Q: The target is a DUF2947 family protein from Gammaproteobacteria.
Target sequence: MDYQTLQEYSQGWIFRHRELVLSEECLADIKPLSTRFANQYWRQNISAEATHASHFLGDDWPSHNGIWLEKGEWQAAWESDDMALPELLQAFSDWNDNTVVYFCYDINNVVQTTWRTFKQSWKNFLFYDDEPIMLAKKRMQVARFHSNGTYETGIR
Starting minibinder, 90 residues: MSLDEAVERLSPEQRRAYAQAERLVAVARRSPAGGNLRRIIREGIERGESKHEIASAALQPFAPKGMVTMKDYRKQRKAVIRLIENYLSQ

Predicted structure:
């Protein structure tokens, strides 16, 4: 797996925004993939053909209605002073703090972190709410976030 | 459809967010010209970039400089994406 530094990453500024300050430990654990490896990860794990969720075809697994099992609201929590990830989203899976998480915006933008760091930095990640998909290494539970302020969780 | 017509199809809230983004791009580029944001969007469409890539590029002149709150940035991004959708839907 090949990474770029958070400083080099063109979208890295979302993790340094003055309104949502992250600890050095969190920042060190936010690892954007290089464009080459983001492409590889996306094609292998999300879609061989589509470059963004808006282009999914019927045989792309995120388009299969049966995989999306639960729905919730994220925007009210995001806008609140409470920094915690919504409780139902925290509990949607068997992921532990060390579970490797891939937050996938599109074929060129995949950010690796841990579940612990994501729970502490989820508001920064959702600066971009254009249908990102969250996966975890060696886990089948998935989440997606909609720009209308809802999320869905499921099993791929 | 023109980009001007696509702007007119935005909701009132989205038009305000888009107009705010136009002003911020002008400030960030130290330019009084009101067409900078539209030029970025038009050029991205011509290059075949996705609406999401175009939205990121369109707001890049000011967003990393801390010129916008997170809440306003998200509104502006949604407005740009909707504008592109309106333009492409014809």
């Amino acid at each position: 797996m090949d990474y770029q530094t958070l400083q080099e990453y063109s979208q890295g500024w979302i993790f340094r925004h003055r309104e949502l300050v992250l600890s050095e430990e969190c920042l060190a654990d936010i690892k954007p993939l290089s464009t080459r490896f983001a492409n590889q990860y996306w094609r292998q794990n999300i879609s061989a053909e589509a470059t963004h969720a808006s282009h999914f075809l019927g045989d792309d697994w995120p388009s299969h209605n049966g995989i999306w099992l639960e729905k919730g609201e994220w925007q009210a929590a995001w806008e609140s002073d409470d920094m915690a990830l919504p409780e139902l989203l925290q509990a949607f899976s068997d992921w532990n703090d060390n579970t490797v998480v891939y937050f996938c915006y599109d074929i060129n933008n995949v950010v690796q972190t841990t579940w612990r760091t994501f729970k502490q930095s989820w508001k920064n990640f959702l600066f971009y709410d254009d249908e990102p998909i969250m996966l975890a290494k060696k886990r089948m539970q998935v989440a997606r976030f909609h720009s209308n302020g809802t999320y869905e969780t499921g099993i791929r | 459809m023109s980009l001007d017509e696509a702007v007119e199809r935005l909701s009132p809230e989205q038009r305000r967010a888009y107009a705010q983004a136009e002003r911020l791009v002008a400030v960030a580029r130290r330019s009084p010209a009101g067409g900078n944001l539209r030029r970025i969007i038009r050029e991205g469409i011509e290059r075949g970039e996705s609406k999401h890539e175009i939205a990121s590029a369109a707001l890049q002149p000011f967003a990393p400089k801390g010129m916008v709150t997170m809440k306003d940035y998200r509104k502006q991004r949604k407005a740009v994406i909707r504008l592109i959708e309106n333009y492409l839907s014809q």
Every structure and outcome discussed here is computed, with the effect of each sequence change inferred from how a structure prediction model rates the interface, and none of it is measured. The first variant carries A63Q and P64E. What happens?

A: Both binder residues sit on helix 4, where A63 and P64 each rest against the target's W13. Together the substitutions are predicted to destabilize the complex strongly. The model no longer places the binder with confidence, so no new contacts can be read. One possible reason is that two polar side chains, one of them charged, suit the aromatic W13 less well than two small nonpolar ones.

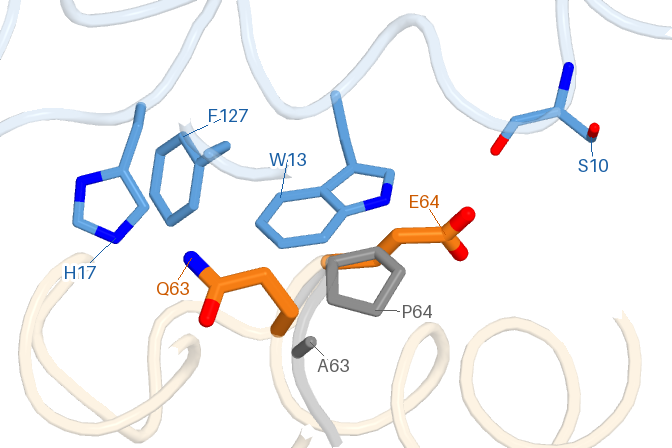
A63Q and P64E near target residues S10, W13, H17 and F127, with the old side chains gray, the new ones orange, the target's residues blue, and the variant laid onto the earlier design's pose. Only one of the repeated predictions is pictured each time, with dashes for its possible hydrogen bonds; the discussion ignores those that don't recur across predictions.

Q: So the start remains the current lead. What if P64E is paired with K78Q instead?

A: P64 touches W13, as before. K78, on helix 5, forms a salt bridge with the target's D129, and its side chain hydrogen-bonds to the backbone of S147. This pair, too, is predicted to be strongly destabilizing, again without a reliable pose. Glutamine is polar but uncharged, so it cannot keep the salt bridge to D129. That probably contributes, though P64E changes at the same time.

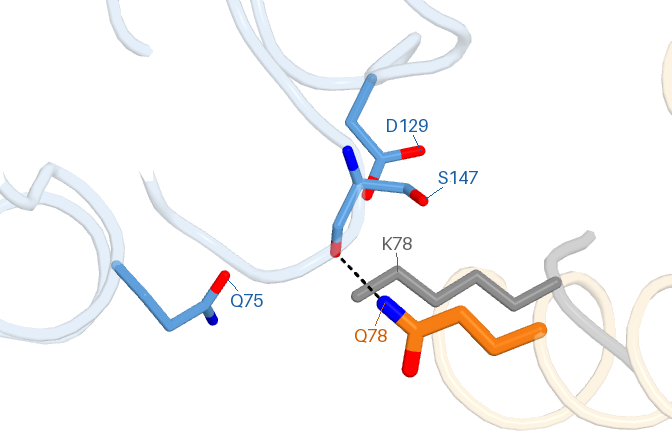
K78Q near target residues Q75, D129 and S147.

Q: Next, P64E with Q60L, still on the starting design?

A: Q60 lies on helix 4 and makes only slight contact with the target's S10, Q11 and W13; P64 is against W13. The variant is predicted to destabilize the complex, plainly but less severely than the earlier ones. Here the pose is readable. L60 now packs against W13 and Y128, and E64 keeps its contact with W13. Elsewhere, R77 gains a salt bridge with D129 and K78 touches Q75, but the binder's H52 loses its hydrogen bond to D130, the V68 backbone loses its hydrogen bond to H17, and Y73 comes away from W13. The added leucine contact may simply not repay those losses.

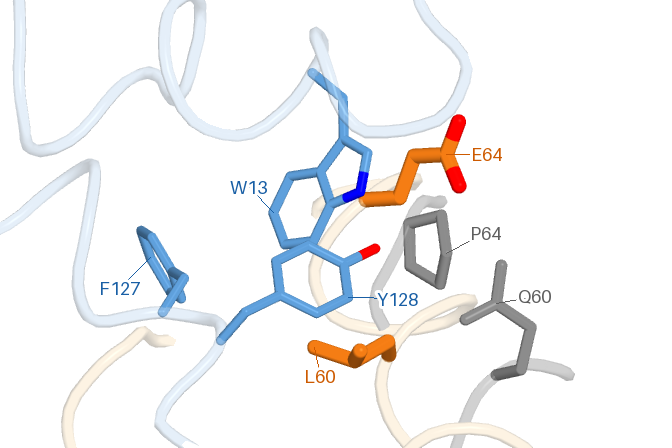
Q60L and P64E near target residues W13, F127 and Y128, with the old binder laid onto the new pose.

Q: The start still leads. How about E53A with A63Q?

A: E53, on helix 4, only grazes the target's N108, while A63 packs on W13. The pair is predicted to be strongly destabilizing, and the pose is lost. E53 has little contact to lose, so the contacts don't really explain the size of the drop.

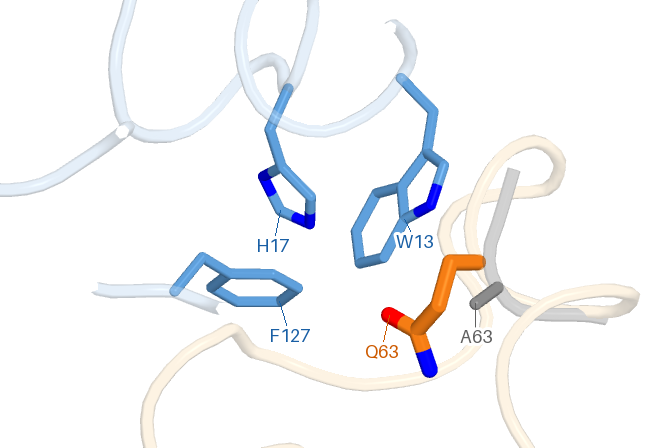
A63Q near target residues W13, H17 and F127.

Q: And P64E with V68M?

A: P64 touches W13. V68 is in the loop between helices 4 and 5, and its backbone hydrogen-bonds to the target's H17. A strong destabilization is predicted, with no trustworthy pose. Methionine is larger and more flexible than valine, which may disturb this loop, but P64E could equally be responsible.

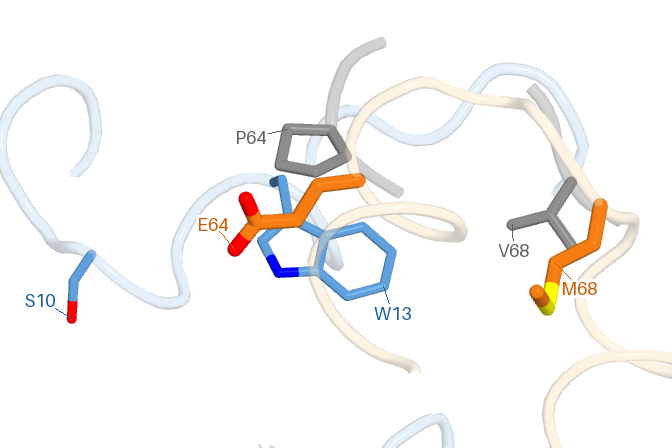
P64E and V68M near target residues S10 and W13.

Q: Now two changes on helix 5: R74F and K78E?

A: R74 packs against the target's W74 and W78 and forms a salt bridge with D129. K78 also pairs with D129 and reaches the backbone of S147. The complex is predicted to be strongly destabilized, and the model can't settle on a pose. Charge offers a likely reason: two positive side chains near D129 are gone, and one has become negative.

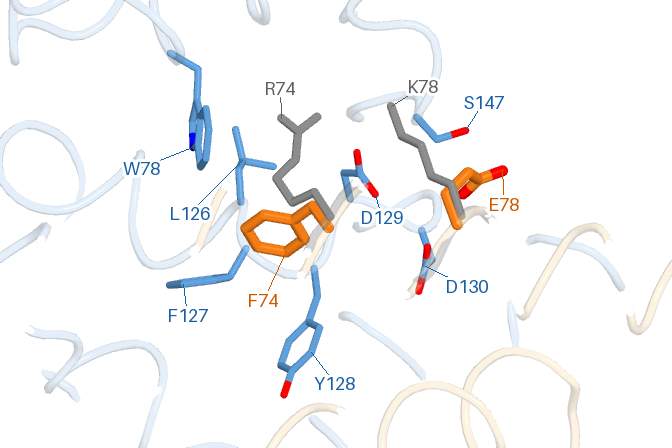
R74F and K78E near target residues W78, L126, F127, Y128, D129, D130 and S147, with the variant laid onto the earlier design's pose.

Q: The lead hasn't changed. What about K51I with R77N?

A: K51, on helix 4, has no steady contact with the target. R77, on helix 5, lies against Y128 and forms a salt bridge with D130. The predicted effect is a strong destabilization, once more with no dependable pose. Asparagine is shorter than arginine and uncharged, so losing the pairing with D130 is a plausible cause, though K51I isn't ruled out.

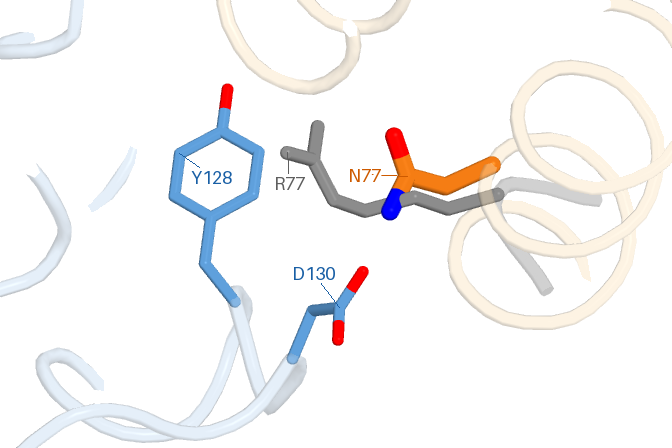
R77N near target residues Y128 and D130.

Q: Then R77Q with K78E?

A: These are the same two basic positions, R77 at Y128 and D130, and K78 at D129 and S147. The variant is predicted to destabilize the complex strongly, and its pose is uncertain. Removing one positive charge and reversing another beside two aspartates is probably unfavorable.

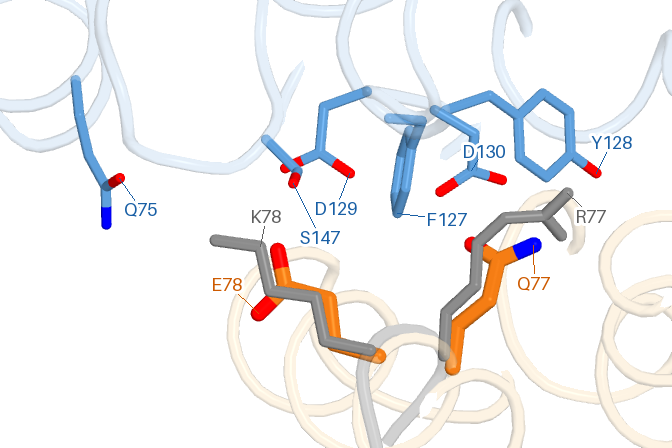
R77Q and K78E near target residues Q75, F127, Y128, D129, D130 and S147, with the variant laid onto the earlier design's pose.

Q: A63Q comes back, this time with Y73G. The tyrosine looks important, doesn't it?

A: By its contacts, yes: Y73, on helix 5, packs against the target's W13, F127 and Y128, while A63 touches W13. Yet this variant is predicted to stabilize the complex strongly, and it becomes the current lead. Q63 still packs on W13, G73 hardly meets F127, and R74 gains a hydrogen bond to Q75. Perhaps removing the bulky ring makes room for the longer glutamine, but the contacts don't prove it, and neither substitution can be credited alone.

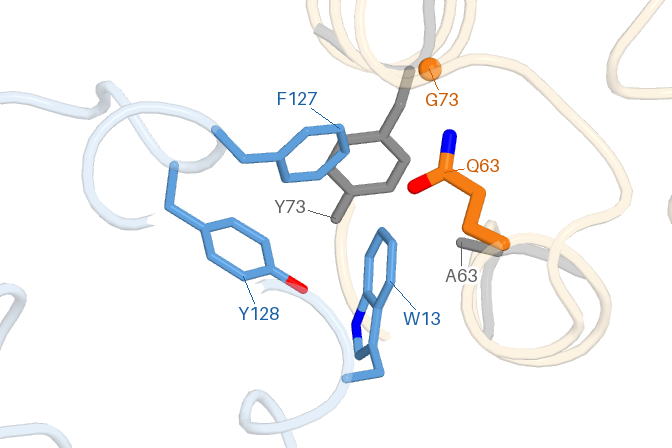
A63Q and Y73G near target residues W13, F127 and Y128.

Q: With Q63 and G73 now in place, what do Q60F and R74Y do?

A: Q60 lightly touches S10 and W13. R74 packs on W74, W78 and F127, hydrogen-bonds to Q75 and forms a salt bridge with D129. The pair is predicted to be strongly destabilizing, with no clear pose. Tyrosine is aromatic, but it can't replace arginine's positive charge opposite D129, which may be the main loss.

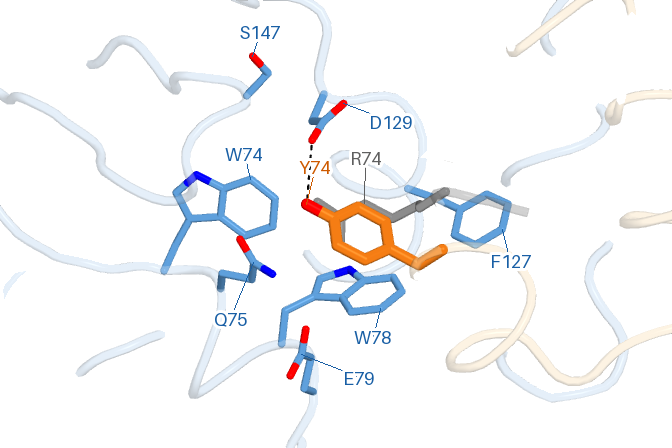
R74Y near target residues W74, Q75, W78, E79, F127, D129 and S147.

Q: And P64W with M70H on that same lead?

A: P64 packs on W13. M70, on helix 5, sits among the target's H17, L20, W78 and F127, and its backbone hydrogen-bonds to E19. Strong destabilization is predicted, and the new contacts can't be read. Histidine is more polar than methionine and probably suits this largely nonpolar site less well, although the large tryptophan at 64 may also do harm.

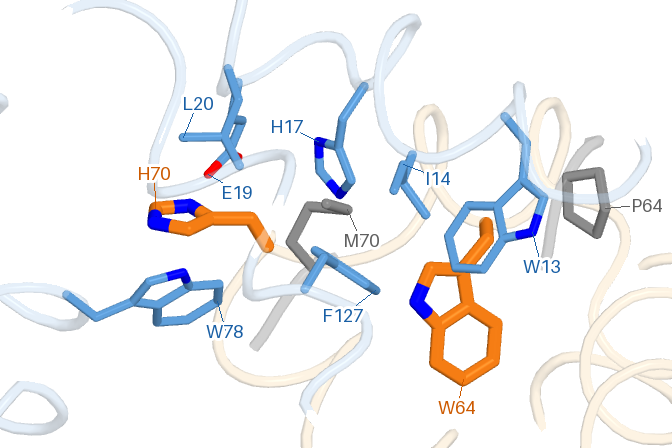
P64W and M70H near target residues W13, I14, H17, E19, L20, W78 and F127.

Q: Q63V with G66W?

A: Q63 packs on W13, and G66, in the loop, lightly touches the target's R18. The complex is predicted to be strongly destabilized, with no confident placement. Swapping the smallest residue for the largest in a loop near the target is a likely source of strain, but Q63V can't be excluded.

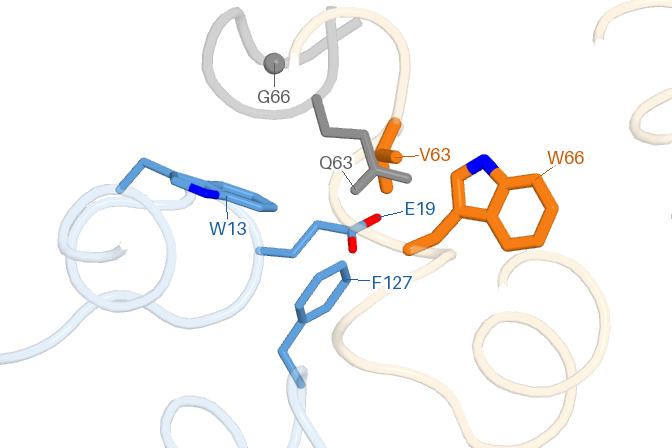
Q63V and G66W near target residues W13, E19 and F127, with the variant laid onto the earlier design's pose.

Q: E53A and P64E have both appeared before. What if they come together on the current lead?

A: E53 has no steady target contact here, and P64 is against W13. Together they are predicted to stabilize the complex, by a plain margin, and this variant becomes the current lead. A53 still touches nothing steadily, and E64 keeps to W13. Nearby, the Q60 side chain now hydrogen-bonds to the backbone of S10 and packs on W13. That added polar contact may help, but the two substitutions aren't separated.

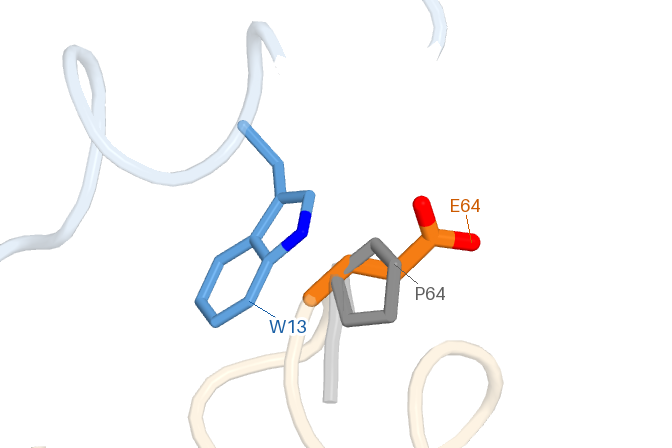
P64E near target residue W13.

Q: Q60 and Q63 both become alanine in the next variant. Does W13 mind?

A: Both glutamines pack on W13, and Q60 also holds the backbone of S10. The double substitution is predicted to be strongly destabilizing, even though both alanines still touch W13. What disappears is the hydrogen bond to S10, along with much of the side chains' bulk, so contact with W13 alone seems not to be enough.

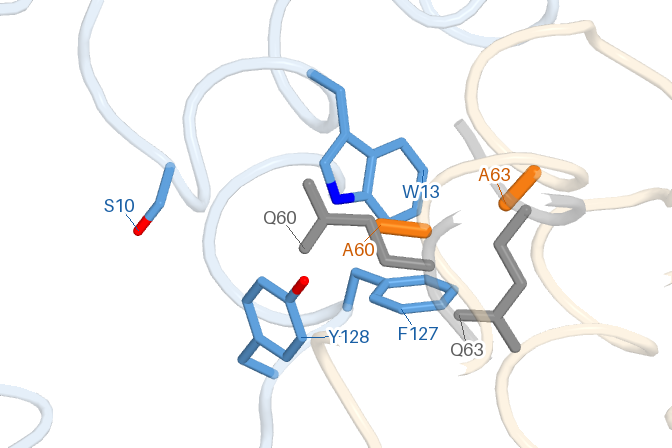
Q60A and Q63A near target residues S10, W13, F127 and Y128.

Q: And H52S with G66T, on the same lead?

A: The binder's H52, on helix 4, packs on the target's own H52 and on D130. G66's backbone hydrogen-bonds to R18. The variant is predicted to destabilize the complex, plainly rather than drastically. S52 keeps both contacts, but T66 has no steady one. S50 now touches the target's H52, M67 touches H17 and R77 touches F127, while M70 leaves W13 and K71 loses its salt bridge with E79. Threonine is bulkier than glycine, which may disturb the loop.

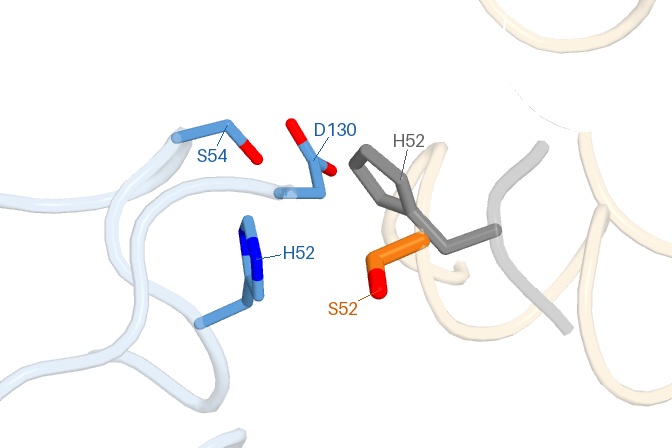
H52S near target residues H52, S54 and D130.

Q: Which design is best overall?

A: The one carrying A63Q, Y73G, E53A and P64E, which is predicted to be far more stable in complex than the start.
Final design: MSLDEAVERLSPEQRRAYAQAERLVAVARRSPAGGNLRRIIREGIERGESKHAIASAALQPFQEKGMVTMKDGRKQRKAVIRLIENYLSQ

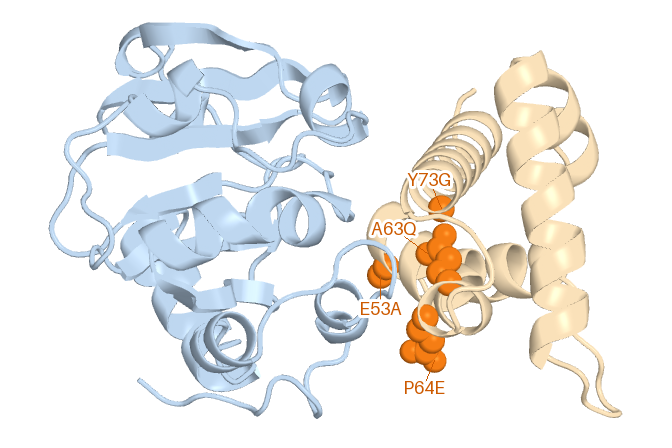
The whole final complex, with the target pale blue, the binder pale orange, and the side chains that differ from the start as orange spheres.

Q: What, then, does this target want from a binder?

A: The predictions favor a basic face on helix 5. R74, R77 and K78 meet the target's D129 and D130, and every variant that neutralized or reversed one of these charges fared much worse, though always alongside a second change. R74 also lies against W74 and W78, yet neither aromatic tried there sufficed.

Around W13, they favor glutamines at 60 and 63, which combine packing with polarity; cutting both to alanine was costly. Glutamate at 64 is acceptable in the final setting but failed in several earlier pairings, so context matters. Glycine at 73 appears in the best design, despite giving up tyrosine's contacts.

Keep M70 nonpolar among L20, W78 and F127, and keep G66 small, since both larger residues tried there came with losses. These last two points are tentative, because each substitution was tested only with a partner.